Scientist: A tyrosine on an exposed strand, met by both the framework and the loops of a nanobody, marks this site on a DUF1499 domain-containing protein from Euryarchaeota.

The target is: MHPGEPSAIAPSTFEFYIGGSVGPSLYVRMVDGRLLYERASAGGYSGVVMEASPTPEEWGRFMETADRLGIREWEPEYVSAHSCCDVTYWHLRIEVDGRQIVVRGASGYPGSAGPEVSREFREFRAAVERLIGGSR

The starting nanobody is: QLQLVESGGGLVQPGGSLRLSCEASGFISEIFLSAWYRQAPGKQRELVAFILSRGSTAYADSVKGRFTISRDNAKNTVYLQMNSLRPEDTAIYYCAKNSLDPGGRFRQYWGKGTPVTVSS

The predicted pose of the binder on its target:
Amino acid sequence: MHPGEPSAIAPSTFEFYIGGSVGPSLYVRMVDGRLLYERASAGGYSGVVMEASPTPEEWGRFMETADRLGIREWEPEYVSAHSCCDVTYWHLRIEVDGRQIVVRGASGYPGSAGPEVSREFREFRAAVERLIGGSR
Amino acid sequence: QLQLVESGGGLVQPGGSLRLSCEASGFISEIFLSAWYRQAPGKQRELVAFILSRGSTAYADSVKGRFTISRDNAKNTVYLQMNSLRPEDTAIYYCAKNSLDPGGRFRQYWGKGTPVTVSS
């Protein structure tokens, strides 16, 4: 253990999208150490880009949560389908320990055998929301 | 601007086969997913099949085992091989692609559709 050592460094790369043809979407990307994010309602792009600047402590909490949820072991693609329903698309790109982790999903999630959103993925989404929601 | 053109539809007897093609032209920086949808008269558009950027595929239950989605990246073309066709497969079939452009905007592109009729 290294008390007093800064353990929380923002990843050099972070990009997360989740959305679909129906319902709201969220797009988050890192530009120059800041997070730019955009939400859209069903049926449209909002055009409003918001900014968040997570502190090193906030990044540290996020990265610890993501690691606990197993992002290092996530598969490159998660797919599932129901016959009748909209597809939820998501994409994560993040650097962890100098490696790029790129994961995509289409109605499929880590920790789920079917199209149902897993607890693991719900917690990951909540962590992203906390990361960007630190500003009013 | 990405344009999608479907072809290969037509009239076929029950039990027959058709192969639909969706050719993409124009510039786009990254495509997550290519898909086929269909819409019968008076019904909602429904997903048929999709393929992700690394080749993973999924199918609606109603077509699983009968339809196959595939692609040829050199031709910027996505295919839907439809076997053992049934009257219930009658619809206009649409190609769709989802992308994230360099400005970070999510975009969904649609073709104009190709009609498929399964009738004796």

Colleague: Every structure here, like every gain, loss or tie, is computed rather than measured. Numbering runs sequentially along each chain, not by an antibody scheme. Each mutant carries a substitution in the binder and is compared with the best design so far, the reference.

Scientist: Does binding go down after Arg54Gly, in CDR2?

Colleague: No, it is predicted to go up, and this mutant becomes the reference. The arginine rests against target Pro76 and Glu77, but also lies near the positive target Arg104. Glycine gives up that packing and keeps the backbone hydrogen bond to Glu77. Relief from charge repulsion may help, as may a more flexible backbone.

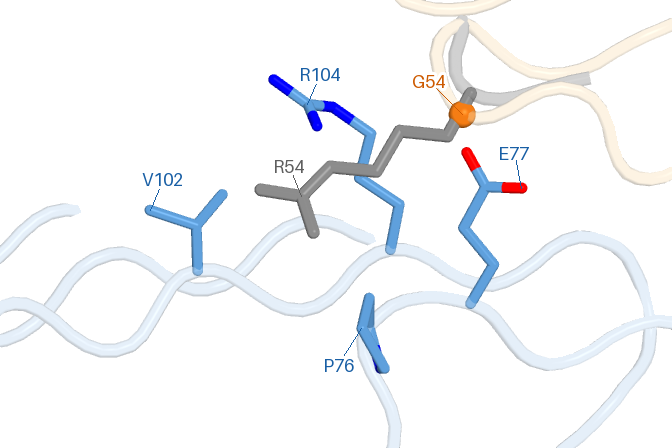
Arg54Gly is shown with the old side chain in gray, the new residue in orange, and target Pro76, Glu77, Val102 and Arg104 in blue. Here and below, any dashes link polar atoms that lie close in one sampled model; the text counts only contacts that most of the models share.

Scientist: Is Leu52His, in the same loop, harmful or helpful?

Colleague: Very harmful, by prediction. The leucine nestles against target Glu77, Val79 and Ala106. With histidine the complex has no reliable modelled arrangement, so I can only infer that a polar ring suits this largely nonpolar patch poorly.

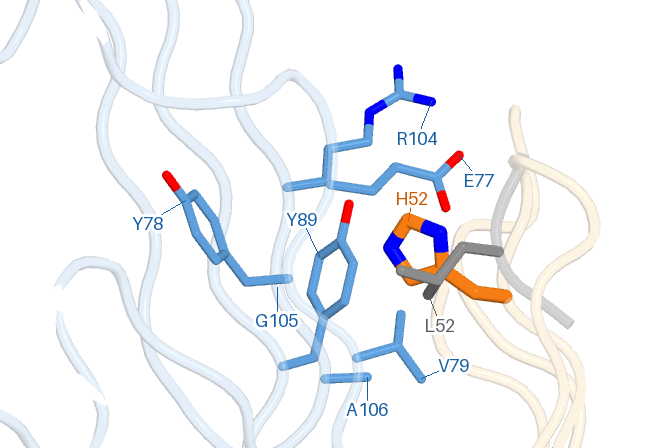
Leu52His is shown with target Glu77, Val79, Tyr89 and Ala106.

Scientist: Does Leu52Gly hold the target more firmly than the reference does?

Colleague: No, less firmly in the model. Glycine only grazes target Glu77 and no longer reaches Val79 or Ala106. New contacts elsewhere, including binder Leu33 against target Ala106, apparently cannot replace the missing side chain.

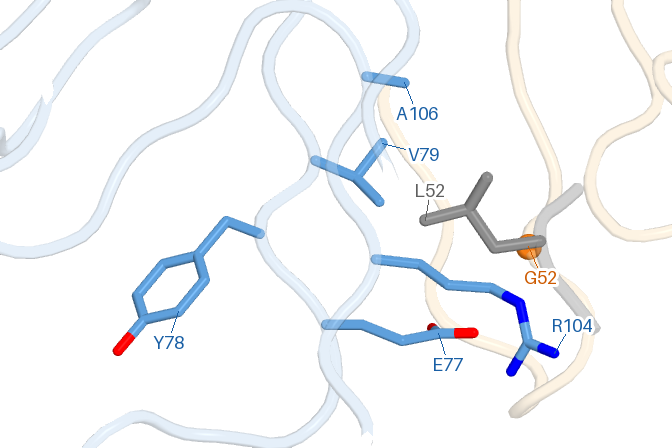
Leu52Gly is shown with target Glu77, Val79 and Ala106.

Scientist: Does binding drop with Leu52Tyr?

Colleague: Yes, predicted binding drops sharply. Tyrosine keeps leucine's partners, reaches target Arg104 and hydrogen-bonds to the backbone of target Gly105. However, binder Gly54 loses its bond to target Glu77, and binder Ser56 leaves target Val79. The larger ring may push its own loop out of place.

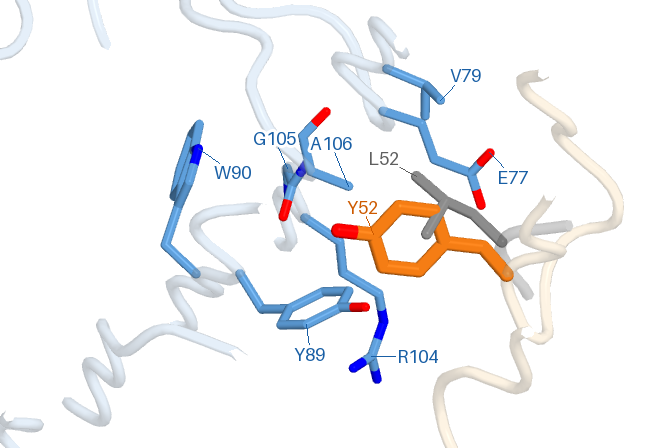
Leu52Tyr is shown with target Glu77, Val79, Arg104 and Gly105.

Scientist: Does Ser56Asn, also in CDR2, hurt or help?

Colleague: It hurts, according to the prediction. Serine hydrogen-bonds to target Glu77 through both backbone and side chain. Asparagine retains a hydrogen bond and still touches target Val79, but loses the backbone bond and the packing against Glu77. The smaller residue probably lets the loop sit closer.

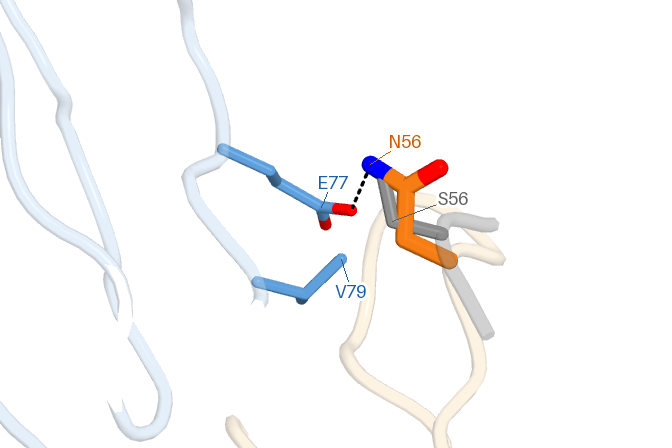
Ser56Asn is shown with target Glu77 and Val79.

Scientist: I'm curious whether Leu52Asn gives a firmer hold.

Colleague: No, a much weaker one is expected, and no dependable binding geometry emerges. Asparagine is about leucine's size, which suggests that the patch around target Val79 and Ala106 needs hydrophobic character as well as volume.

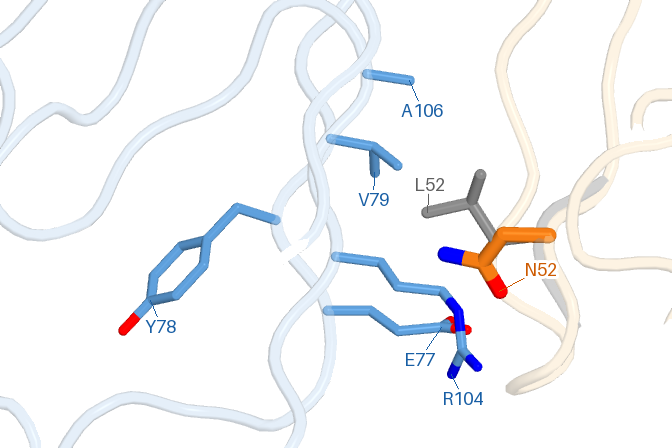
Leu52Asn is laid onto the reference's pose beside target Glu77, Val79 and Ala106.

Scientist: In CDR3, does Phe106Leu lower binding?

Colleague: No, computed binding rises, making this the new reference. Leucine preserves the contact with target Tyr17 and the backbone hydrogen bond to target Tyr45, though not the packing against Tyr45. Binder Leu52 now reaches target Tyr89 and binder Gln108 meets target Ser21, while binder Leu100 leaves target Tyr27. Perhaps the smaller side chain lets the surfaces settle together better.

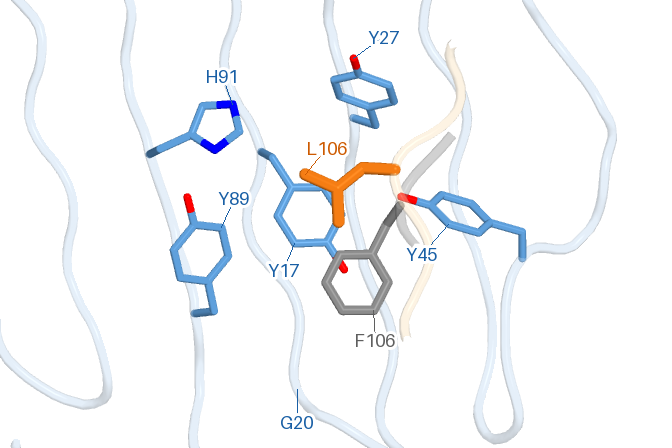
Phe106Leu is shown with target Tyr17, Tyr27, Tyr45 and Tyr89.

Scientist: Is Leu52Asp a loss or a gain?

Colleague: A large predicted loss, with no trustworthy placement of the binder. The leucine now lies against target Glu77, Val79, Tyr89, Gly105 and Ala106. Aspartate would presumably bury a negative charge there, next to the already negative Glu77.

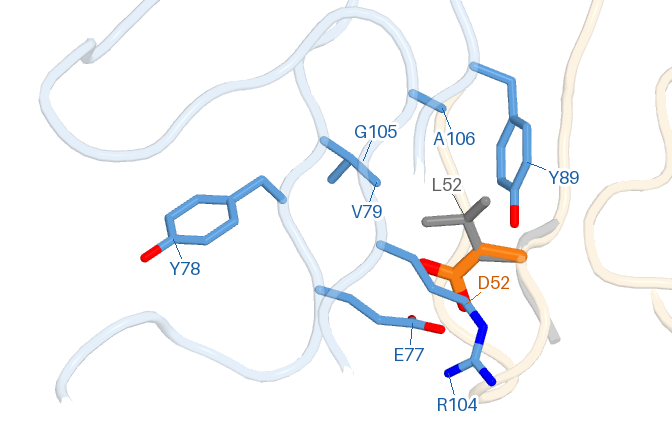
Leu52Asp is laid onto the reference's pose beside target Glu77, Val79 and Tyr89.

Scientist: Is the target bound more tightly with Gly104Tyr, in CDR3?

Colleague: No, far less tightly, as modelled. Glycine just brushes target Tyr27, whereas tyrosine leans on both Tyr27 and Arg29. Meanwhile binder Leu52 loses target Tyr89, and binder Gln108 loses target Ser21. The added bulk may shift the binder, or the loop may need glycine's flexibility.

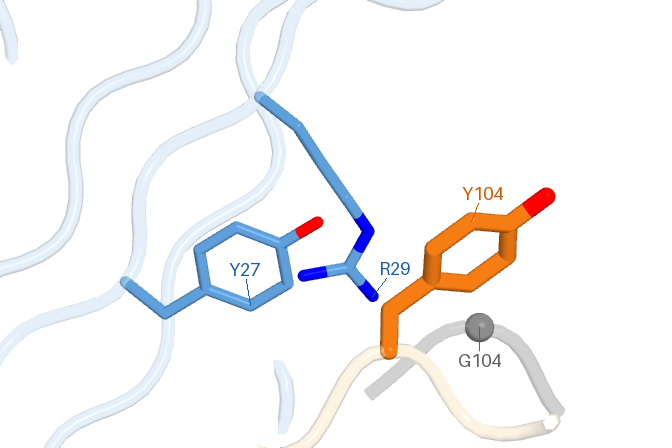
Gly104Tyr is shown with target Tyr27 and Arg29.

Scientist: Does binding fall after Leu52Lys?

Colleague: Yes, it is predicted to fall steeply, and the binder finds no convincing position. Lysine could in principle pair with target Glu77, but putting a charge where leucine meets target Val79 and Ala106 probably costs too much.

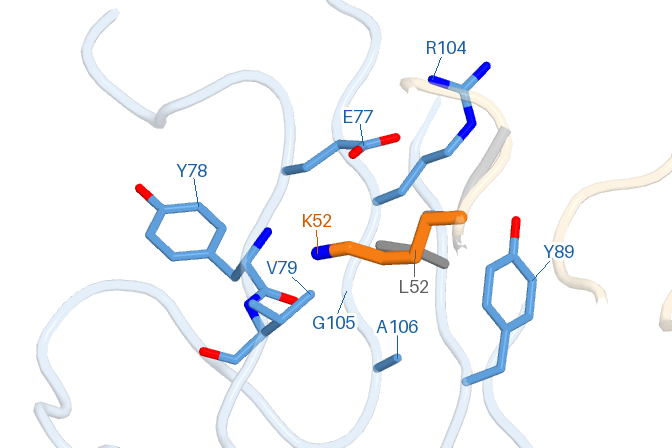
Leu52Lys is laid onto the reference's pose beside target Glu77, Val79 and Ala106.

Scientist: Is Tyr59Ile, at the end of CDR2, harmful or helpful?

Colleague: Neither, by prediction, so tyrosine stays. Both residues only skim target Ala81, which suggests a peripheral position. Binder Gln108 loses touch with target Ser21 at no evident cost.

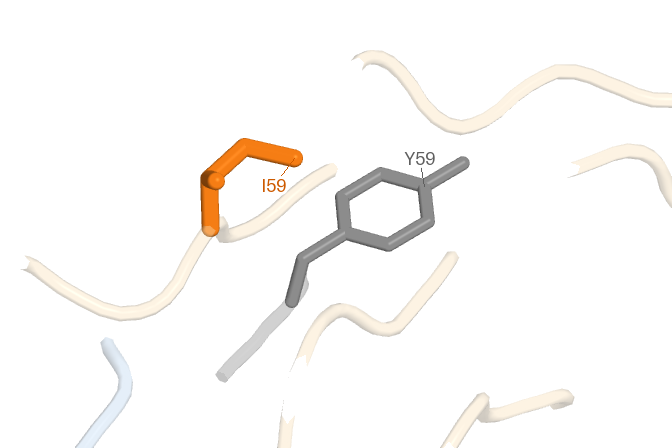
Tyr59Ile is shown with no target residue close enough to draw.

Scientist: Does Arg105His, in CDR3, leave the target more firmly bound?

Colleague: No, about as firmly in the model, and the reference keeps arginine. The salt bridge to target Glu38 becomes a hydrogen bond, and histidine lies against Glu38 and target Tyr45. That seems a roughly even exchange.

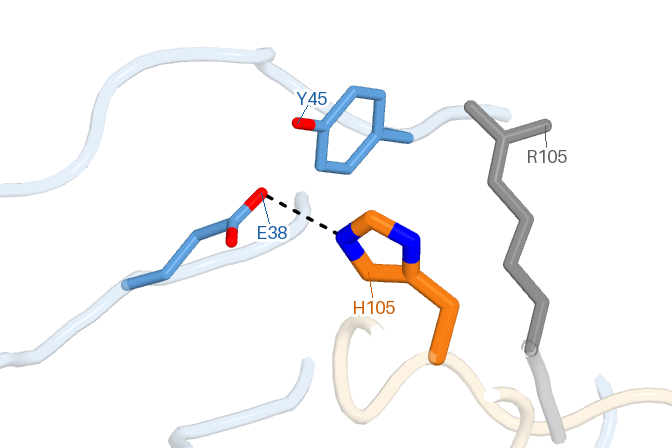
Arg105His is shown with target Glu38 and Tyr45, with the old binder laid onto the new pose.

Scientist: Does binding go down with Arg105Phe?

Colleague: Yes, the computed binding goes down. Phenylalanine touches target Glu38, Tyr45 and Val49 but cannot form a salt bridge or hydrogen bond with the carboxylate. Since histidine is tolerated, a polar partner for Glu38 seems to be what matters.

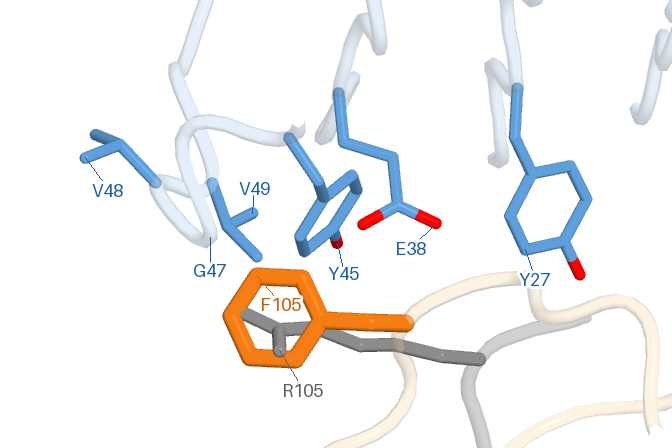
Arg105Phe is shown with target Glu38, Tyr45 and Val49.

Scientist: Over in CDR1, does Phe32Trp hurt or help?

Colleague: It is predicted to hurt. Either ring sits against target Tyr89 and His91, so the contacts do not explain the difference.

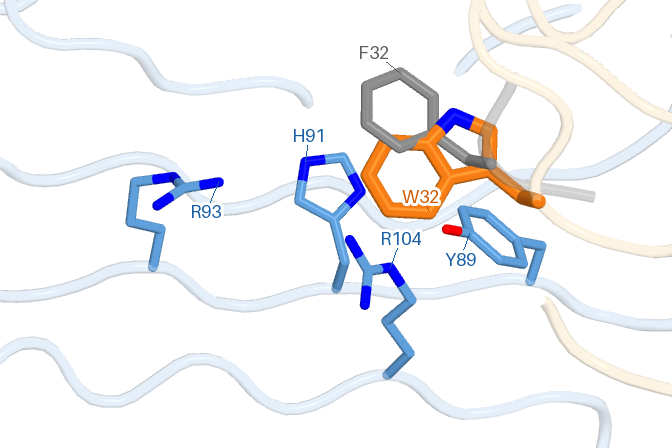
Phe32Trp is shown with target Tyr89, His91, Arg93 and Arg104.

Scientist: Does Gly54Arg, restoring the starting residue, give a firmer grip?

Colleague: No, the modelled grip is much weaker. Arginine keeps the backbone bond to target Glu77 and again rests on Pro76 and Glu77, but binder Leu33 and Leu52 both lose target Tyr89. As in the earlier comparison, glycine is favored, perhaps because it lets the loop seat better.

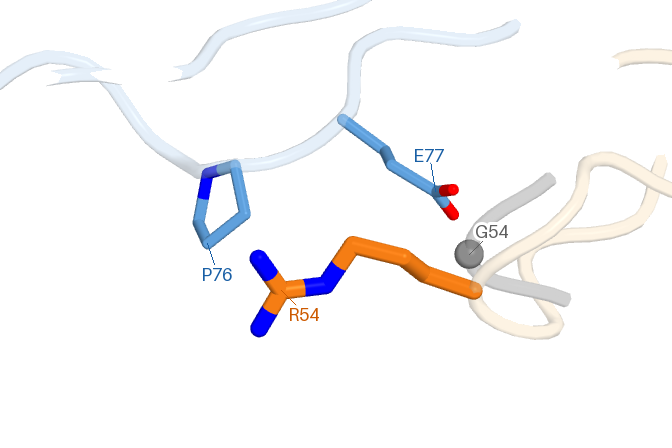
Gly54Arg is shown with target Pro76 and Glu77.

Scientist: Does binding decline after Leu100Arg, in CDR3?

Colleague: No, it is predicted to rise greatly, and this mutant becomes the reference. The leucine has no steady partner, whereas arginine forms a salt bridge with target Glu15 and a hydrogen bond to target Tyr27. Binder Leu106 also gains contact with target His91. The long, charged side chain apparently engages polar groups that leucine cannot use.

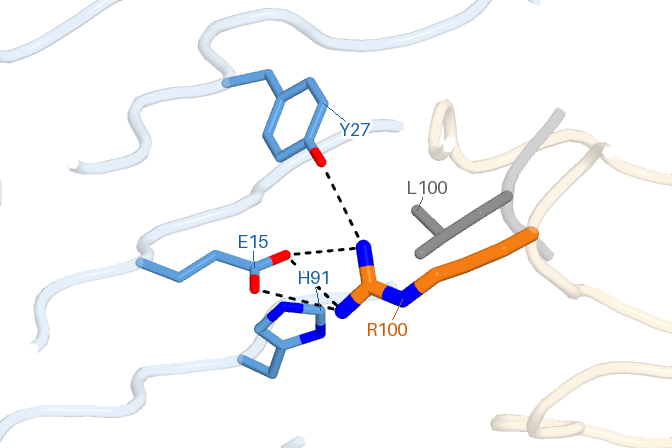
Leu100Arg is shown with target Glu15, Tyr27 and His91.

Scientist: On this reference, is Arg105Phe harmful or helpful?

Colleague: Harmful again, by prediction. Arginine pairs with target Glu38 and lies along target Tyr45, while phenylalanine meets target Tyr27 and Arg29 instead. Binder Leu52 also loses target Arg104. The ring finds different neighbors this time, so the missing bond to Glu38 is the likely common cause.

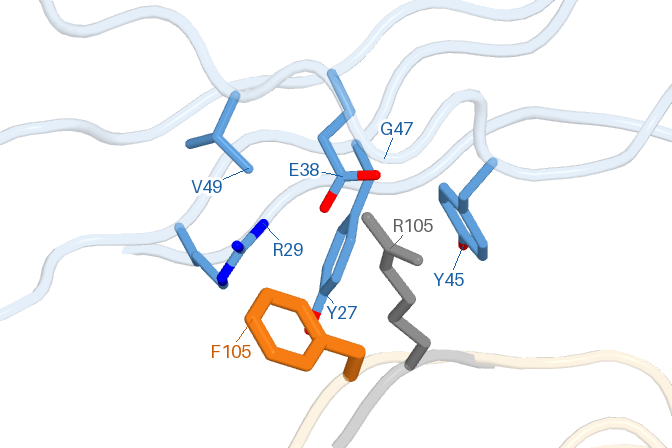
Arg105Phe is shown with target Tyr27, Arg29, Glu38 and Tyr45.

Scientist: I'm curious whether Arg107Gly, further along CDR3, holds the target more firmly.

Colleague: No, about as firmly, as computed, so arginine stays. Its contact with target Tyr45 disappears and some CDR2 contacts go too, but binder framework residues Tyr37 and Leu47 gain hydrogen bonds to target Asp86 and Cys85, respectively. These changes may cancel out.

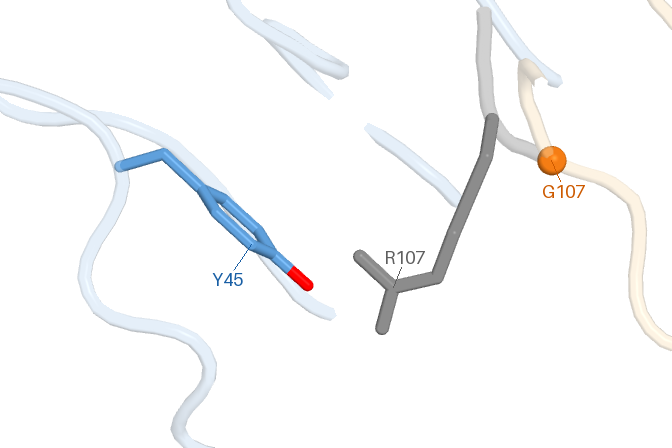
Arg107Gly is shown with target Tyr45.

Scientist: Which design is best overall?

Colleague: The one carrying Arg54Gly, Phe106Leu and Leu100Arg, which is predicted to bind far better than the start.

Its sequence is: QLQLVESGGGLVQPGGSLRLSCEASGFISEIFLSAWYRQAPGKQRELVAFILSGGSTAYADSVKGRFTISRDNAKNTVYLQMNSLRPEDTAIYYCAKNSRDPGGRLRQYWGKGTPVTVSS

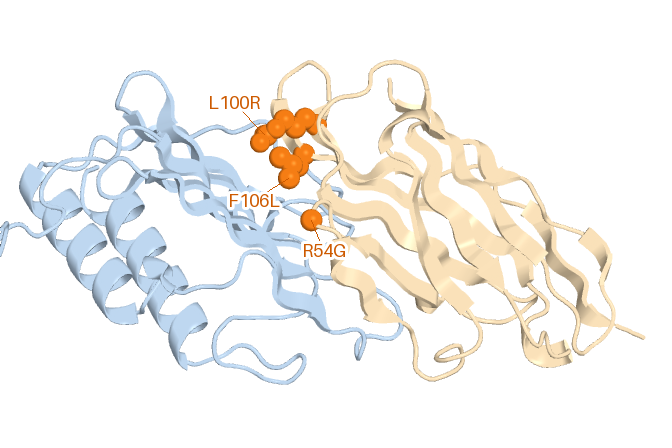
The final complex shows the target in pale blue and the binder in pale orange, with side chains that differ from the start as orange spheres.

Scientist: What does this target want from a binder?

Colleague: In CDR2, the predictions favor leucine at 52, against target Val79, Tyr89 and Ala106, with the small Gly54 and Ser56 hydrogen-bonding to target Glu77. In CDR3, they favor arginine at 100 for target Glu15 and Tyr27, glycine at 104, arginine or histidine at 105 for target Glu38, and leucine at 106 among the target's tyrosines. In CDR1, phenylalanine is preferred to tryptophan at 32. Binder Glu30 and Ser53 bond to target Arg104, and binder Leu47 and Phe50 cover target Val87, though no mutant tests them. Binder positions 59 and 107 tolerate the substitutions tried.

The predictions argue against polar, charged, oversized or missing side chains at binder position 52, added bulk at 54, 56 or 104, and trading the polar bond at 105 for packing alone.